Scientist: The target is an Immunity protein 63 domain-containing protein from Bacillota, possibly one domain of it: MNYLSLEQIKAKVFDLAKRINAPVIFMPTFGINKDSAQPEIRVDESRYHYVIIERGQELQHKITKDLNELLYWTFEDITFSMASDFELKNRNAEQDFRRILFDKQLKLLSLINEEFSLKRKKTIEKILGNNPFNDNKNLKK

The starting nanobody, numbered sequentially along its chain, is: QVQLVESGGALVQPGGSLRLSCAASGFRVRFKSSRWYRQAPGKEREWVAGMSKFGVSKSYEDSVKGRFTISRDDARNTVYLQMNSLKPEDTAVYYCNVLRRVEYWGQGTQVTVSS

Modelled complex:
Amino acid sequence: MNYLSLEQIKAKVFDLAKRINAPVIFMPTFGINKDSAQPEIRVDESRYHYVIIERGQELQHKITKDLNELLYWTFEDITFSMASDFELKNRNAEQDFRRILFDKQLKLLSLINEEFSLKRKKTIEKILGNNPFNDNKNLKK
Amino acid sequence: QVQLVESGGALVQPGGSLRLSCAASGFRVRFKSSRWYRQAPGKEREWVAGMSKFGVSKSYEDSVKGRFTISRDDARNTVYLQMNSLKPEDTAVYYCNVLRRVEYWGQGTQVTVSS
Repeated sequence: MNYLSLEQIKAKVFDLAKRINAPVIFMPTFGINKDSAQPEIRVDESRYHYVIIERGQELQHKITKDLNELLYWTFEDITFSMASDFELKNRNAEQDFRRILFDKQLKLLSLINEEFSLKRKKTIEKILGNNPFNDNKNLKK
Repeated sequence: QVQLVESGGALVQPGGSLRLSCAASGFRVRFKSSRWYRQAPGKEREWVAGMSKFGVSKSYEDSVKGRFTISRDDARNTVYLQMNSLKPEDTAVYYCNVLRRVEYWGQGTQVTVSS
């Protein structure tokens, strides 16, 4: 199996990011961790690594041989950031903010890869199963 | 552990100014969306201002535009709300809110605008 080099992954991520006009500041780092909770992508001999470190603590370290899985983790984070920014600019005070946020994230992911949008939709359904939308202004938890 | 602590609430005369602080621990506010809410006695909690991660965008509720400014000091890991030209209608408990993947709330700080 031929793995992409770090430079090839970087080029792929930026190419896909163009499709959704993702801000550069929302991108992961490549091979350099800033200890900032910004995701870092690493490549070793046979694996792709997705690493989140904040204040010296490794919060997350996911590993895969599957490029699409790495790209999903990457763009799920990028599109979450973009959707959060979009919701803030288009806030509807009469409803749960997650309605605008989740809808925007799914639309952005579908522009990258429809399977990514479907995968995120299933996760959102689980989230909403545990924490349904609540449009009541007095329940801010 | 994530914690948000508001401070700076006080009694102030109409036309006065205050700066509220929200000191965060357990994460870096630069990389999260930050919001301020307020709740007046007998009213529902309402959103006041928000700032996206990295400060890319700022947004304000119409009644505070031009008077309130949300900002951040990354070195102190603190979010601010600068409130100018205060009115009696701004009297409320002000809450800091941060969105990581779920919302985190502070306990609030009381602002009273009264002559």

How does it sit?

Colleague: Every structure and outcome here is computed, not measured. CDR2 lies against the target's helical I25, F26, S81, D85, L88 and K89. CDR3 reaches a helical patch with acidic E76 and D77 and aromatic F80 and F97. CDR1 touches the target's S36, E54 and E87, while the framework meets its R91 and N138.

Scientist: What happens with R35H and S57R together?

Colleague: The design ranks about level with the start, which remains the parent. In CDR1, H35 loses the salt bridge to the target's E87, but also a like-charge encounter with R91. In CDR2, R57 trades serine's hydrogen bond to the target's D85 for packing on D85, L88 and the similarly charged K89. Gains and losses may cancel.

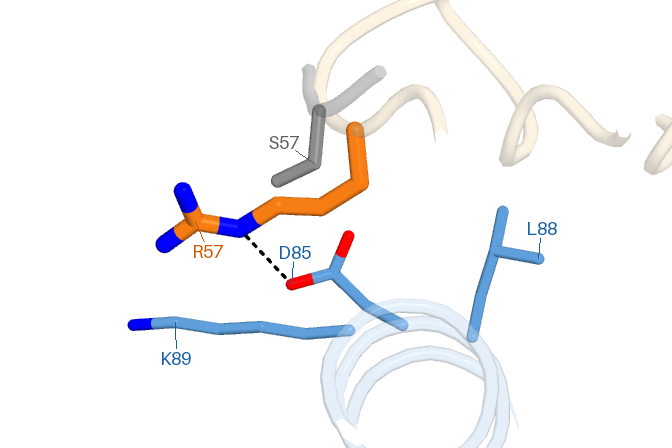
S57R beside the target's D85, L88 and K89, with the old side chain gray, the new one orange and target residues blue. These views use one predicted model apiece and draw its polar contacts as dashes; a bond that most other predictions lack is treated as absent in the text.

Scientist: And S52T, in CDR2?

Colleague: Predicted binding is weaker. Threonine packs on the target's D85 and L88 but loses serine's hydrogen bond to D85, and the binder's V56 slips off F26. The added methyl group may keep the hydroxyl from lining up.

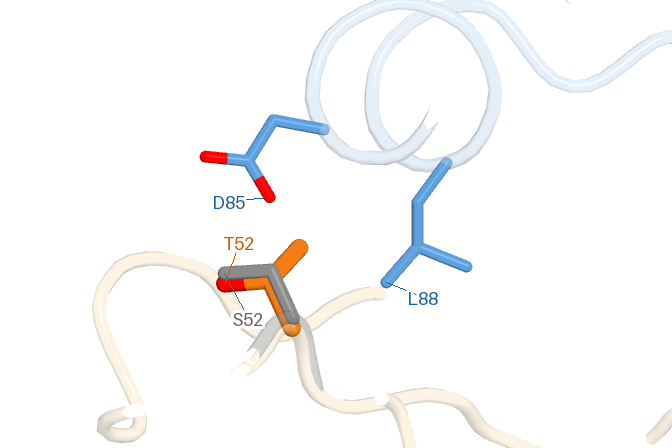
S52T with the target's D85 and L88.

Scientist: What about G26R with F54Y?

Colleague: That design comes out ahead in the prediction and becomes the parent. In CDR1, position 26 only grazes the target's E54 and R55, before and after. In CDR2, tyrosine keeps phenylalanine's packing on the target's hydrophobic I25 and F26. The binder's R35 loses its bridge to E87. These contacts don't explain the gain, and neither change can be credited alone.

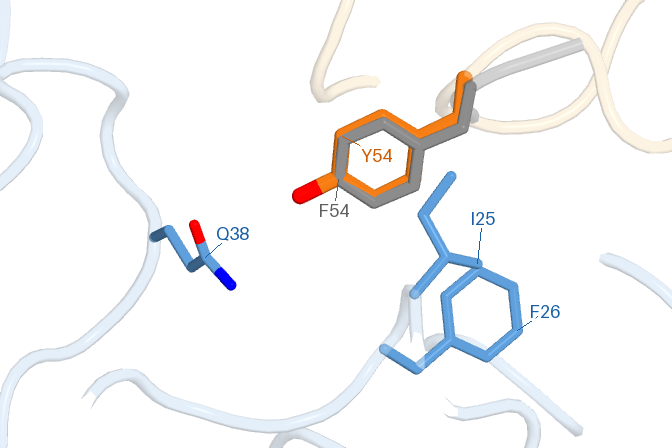
F54Y with the target's I25, F26 and Q38.

Scientist: How does S57R do alone on this parent?

Colleague: It ranks far lower. Arginine again gives up the hydrogen bond to the target's D85 and puts a positive charge near K89, and the binder's K53 loses its packing on F26 and S81. The long side chain may unsettle CDR2, though the earlier tie alongside R35H suggests the cost depends on context.

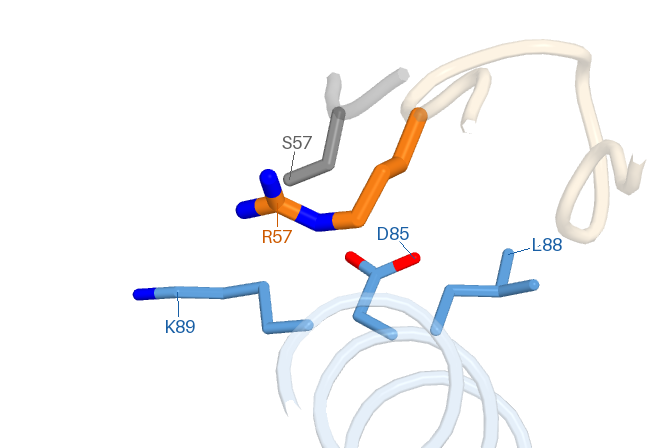
S57R with the target's D85, L88 and K89.

Scientist: What does V56N do next door?

Colleague: It underperforms badly in silico. Valine rests on the target's F26, whereas polar asparagine finds no lasting partner. The binder's S52 and S57 also lose their hydrogen bonds to D85, so valine may help hold the loop in place.

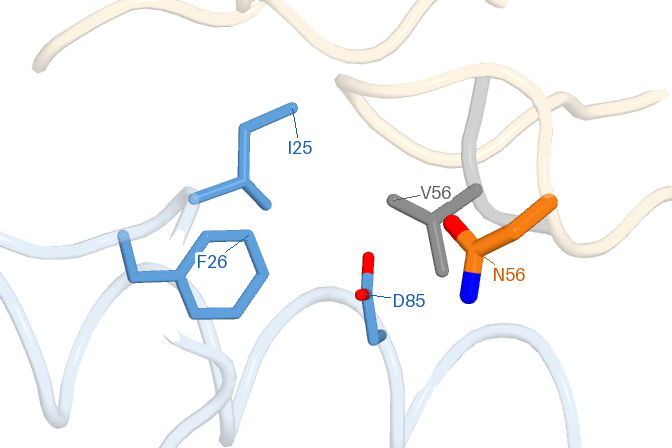
V56N with the target's I25, F26 and D85.

Scientist: And E103D, in CDR3?

Colleague: Predicted binding is much weaker. Aspartate keeps the charge and still packs on the target's F97, while over in CDR2, K53 loses packing on S81 and S57 on K89. The shorter side chain may shift the binder, but the local contacts don't account for so large a drop.

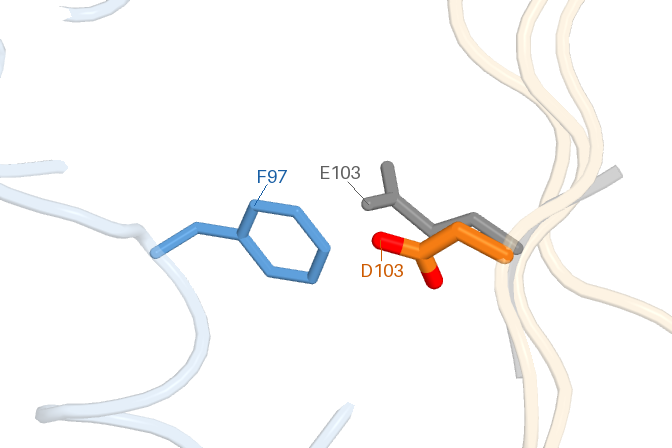
E103D with the target's F97.

Scientist: Suppose R35S is combined with R101Y?

Colleague: The design comes out behind in the prediction. S35 removes a positive charge near the target's R91 and hardly touches it. In CDR3, R101 bridges to the target's E76 and packs on F80, while tyrosine makes no stable contact. Losing that charge pair is a plausible cause, though the changes aren't separated.

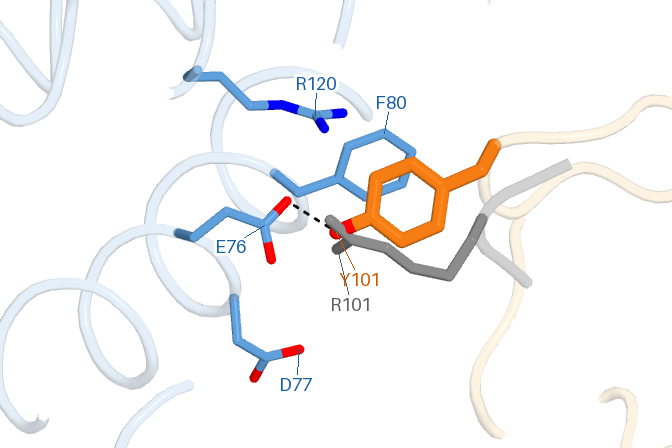
R101Y with the target's E76, D77, F80 and R120.

Scientist: How about V56K with R100F?

Colleague: The prediction is essentially unchanged, so the parent stays. Lysine leaves the target's F26 but packs on P23 and D85 and forms a salt bridge with D85, despite nearby K89. That may replace valine's grip as asparagine cannot. Position 100 in CDR3 only skims the target here, with either side chain.

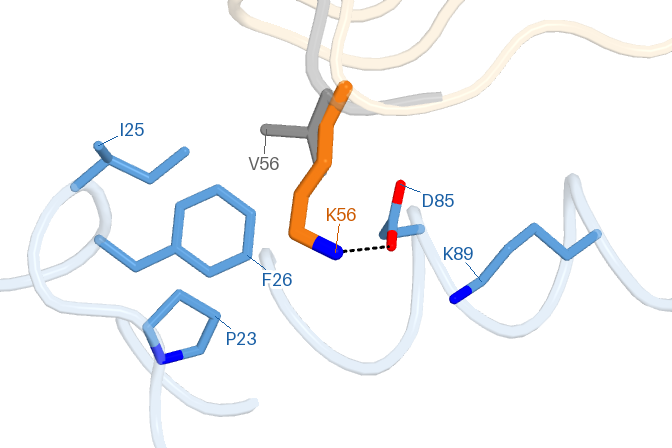
V56K with the target's P23, I25, F26, D85 and K89.

Scientist: What comes of K53L, in CDR2?

Colleague: It ranks lower. Lysine packs on the target's F26 and S81 and hydrogen-bonds to S81, while leucine scarcely reaches either. The site seems to suit a long carbon chain with a polar tip.

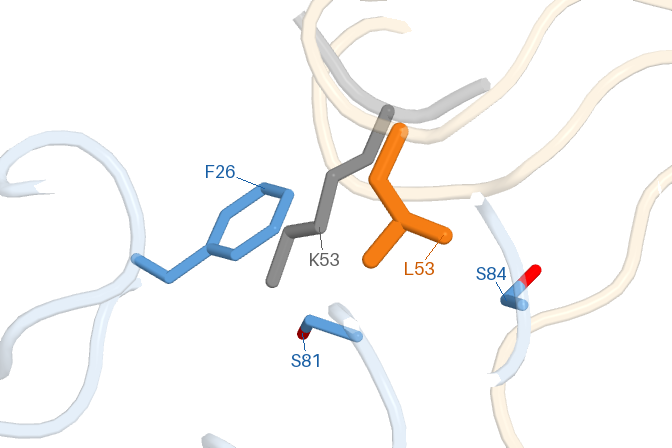
K53L with the target's F26, S81 and S84.

Scientist: And G50Y, in the same loop?

Colleague: It falls far behind in the prediction. Glycine just brushes the target's L88, and with tyrosine no reliable binding arrangement emerges. There may be no room for a ring, but there are no dependable new contacts to confirm that.

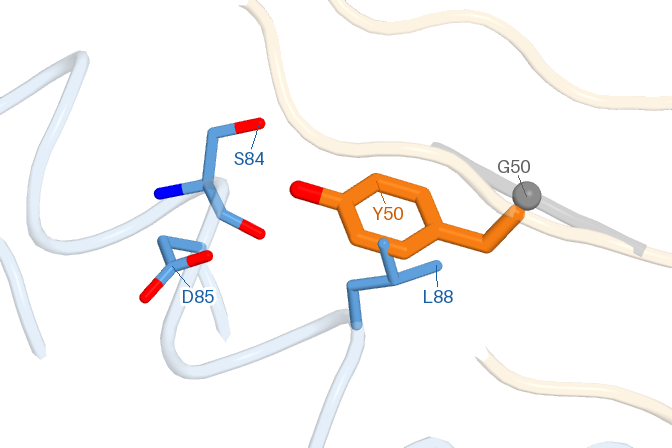
G50Y laid onto the parent's pose, with the target's S84, D85 and L88.

Scientist: What if the change is E103V?

Colleague: The design ranks much lower. Glutamate packs on the target's F97, but valine only grazes F97 and R98. Since aspartate also fares poorly, neither charge nor hydrophobicity alone seems enough, and glutamate's length may matter.

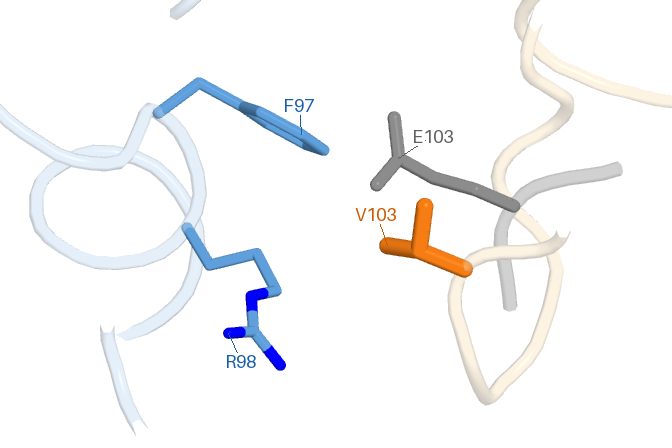
E103V with the target's F97 and R98.

Scientist: How does S57Y fare?

Colleague: It underperforms in silico. Tyrosine packs on the target's L88 and K89 but loses the hydrogen bond to D85, and the binder's S59 stops packing on L88. The ring's surface apparently doesn't repay the loss of a small, well-placed hydroxyl.

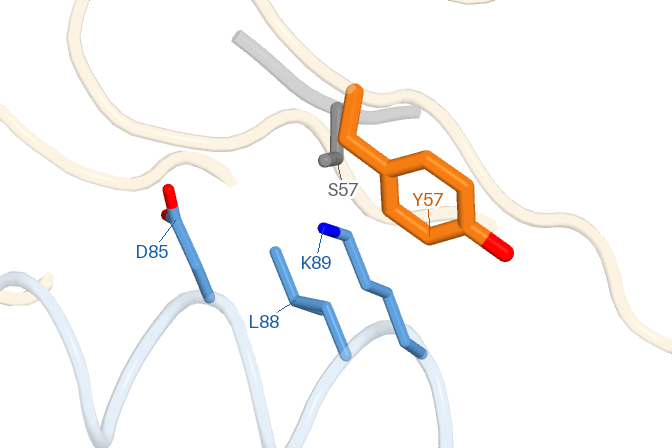
S57Y with the target's D85, L88 and K89.

Scientist: And R101Q on its own?

Colleague: Predicted binding weakens. Glutamine turns a like-charge encounter with the target's R120 into a hydrogen bond, but forfeits the bridge to E76 and the packing on F80. Those arginine contacts seem to outweigh the repulsion.

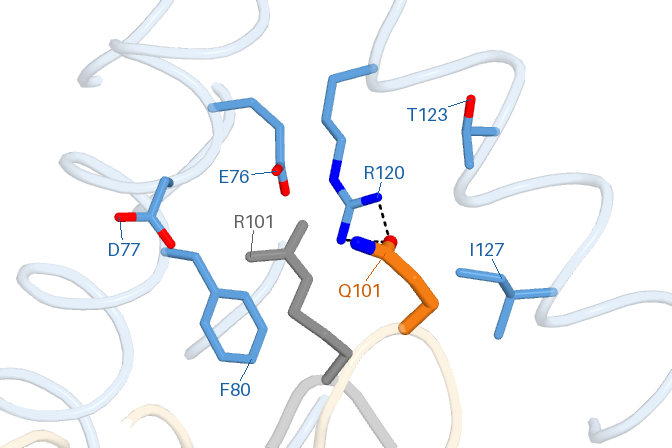
R101Q with the target's E76, D77, F80, R120, T123 and I127.

Scientist: What about F31L together with G50N?

Colleague: That pair underperforms by a wide margin in silico. In the parent, F31 of CDR1 rests on the target's loop residue S36 and G50 lies near L88, but this design has no trustworthy placement. Crowding at position 50 would fit the G50Y result, though F31L could contribute.

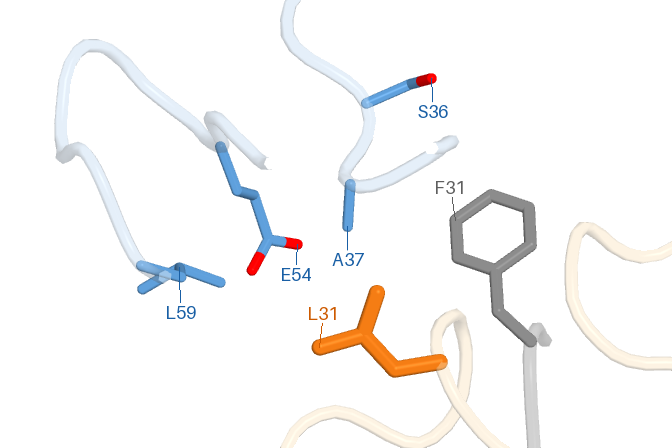
F31L with the target's S36, A37, E54 and L59.

Scientist: What does L99Y do in CDR3?

Colleague: Predicted binding is stronger, and this design becomes the parent. Tyrosine keeps leucine's packing on the target's F80 and F97 and extends it to L101. The binder's neighbouring R100 now bridges to D77, packs on F80 and hydrogen-bonds to S81. The larger ring probably fills the hydrophobic patch better and helps position the loop.

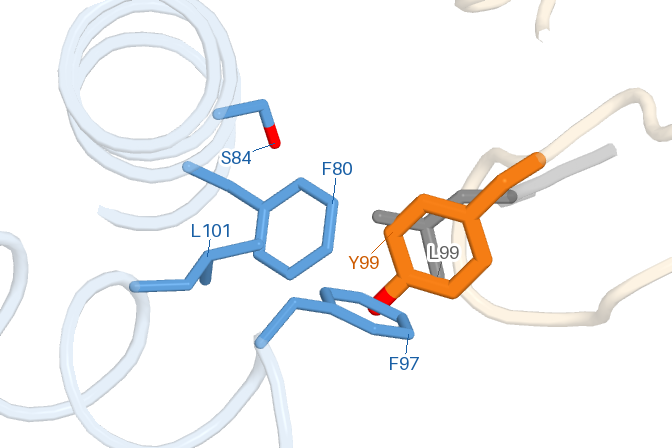
L99Y with the target's F80, S84, F97 and L101.

Scientist: And R28I with R101G?

Colleague: The design ranks far below the parent. In CDR1, position 28 loses its backbone hydrogen bond to the target's E54. G101 gives up the bridges to E76 and D77 and the packing on F80, and neither new residue holds a contact. Position 101 is a likely contributor given R101Q, but R28I may share the cost.

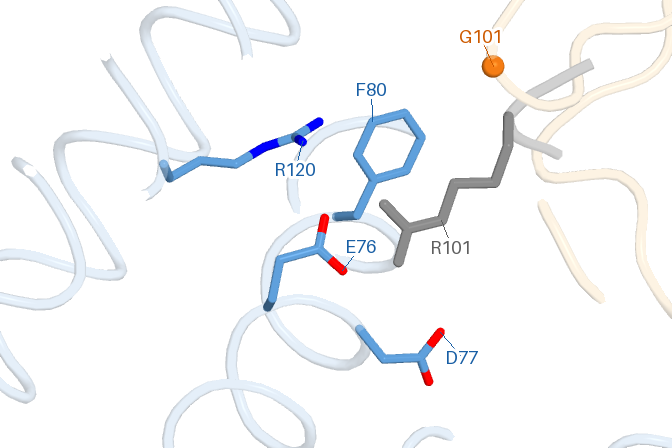
R101G with the target's E76, D77, F80 and R120.

Scientist: How does S57Y behave with Y99 present?

Colleague: It again comes out behind in the prediction. Tyrosine packs on the target's L88 and K89 without serine's hydrogen bond to D85, and the binder's S52, V56 and S59 all lose packing. Bulk here seems to disturb the surrounding loop.

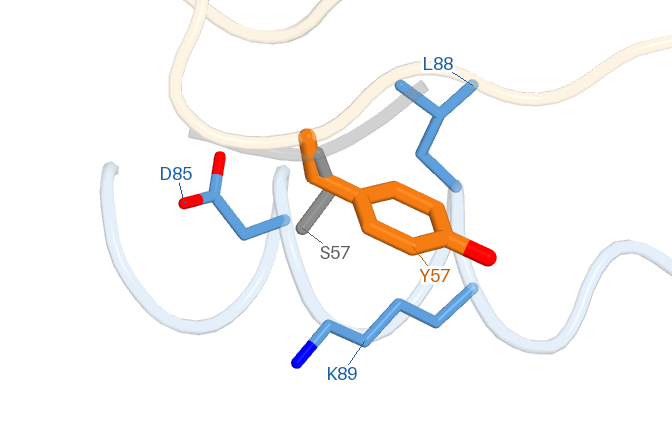
S57Y with the target's D85, L88 and K89.

Scientist: Which design is best overall?

Colleague: The one carrying G26R, F54Y and L99Y. It ranks far higher than the start, and its modelled interface is confident.

Its sequence is: QVQLVESGGALVQPGGSLRLSCAASRFRVRFKSSRWYRQAPGKEREWVAGMSKYGVSKSYEDSVKGRFTISRDDARNTVYLQMNSLKPEDTAVYYCNVYRRVEYWGQGTQVTVSS

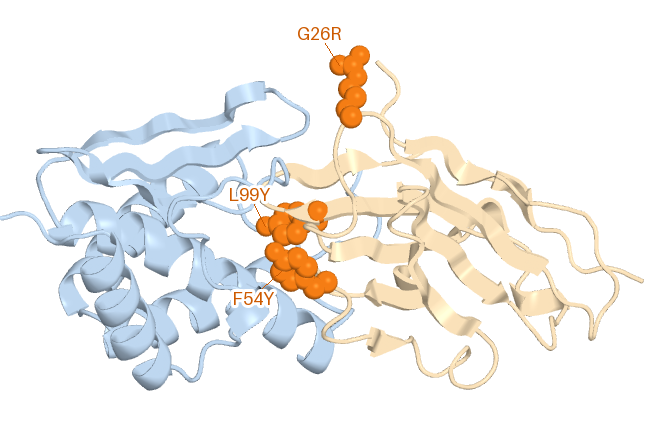
The final complex, with the target pale blue, the binder pale orange and side chains that differ from the start as orange spheres.

Scientist: So what does this target want from a binder?

Colleague: In CDR3, the predictions favor tyrosine at 99 against the target's F80, F97 and L101, arginine at 101 for its acidic E76 and D77, and glutamate at 103 against F97. R100 adds a bridge to D77 in the best design.

In CDR2, they favor small serines at 52 and 57 that hydrogen-bond to the target's D85, and lysine at 53 reaching F26 and S81. The best design also sets an aromatic ring at 54 on I25 and F26, and valine at 56 on F26. Lysine at 56 looks tolerable, at least alongside R100F.

They argue against replacing G50, enlarging either serine, putting asparagine at 56, shortening 103 or removing the charge at 101. A salt bridge is no guarantee either: the binder's R35 pairs with the target's E87 in several lower-ranked designs, yet not in the best.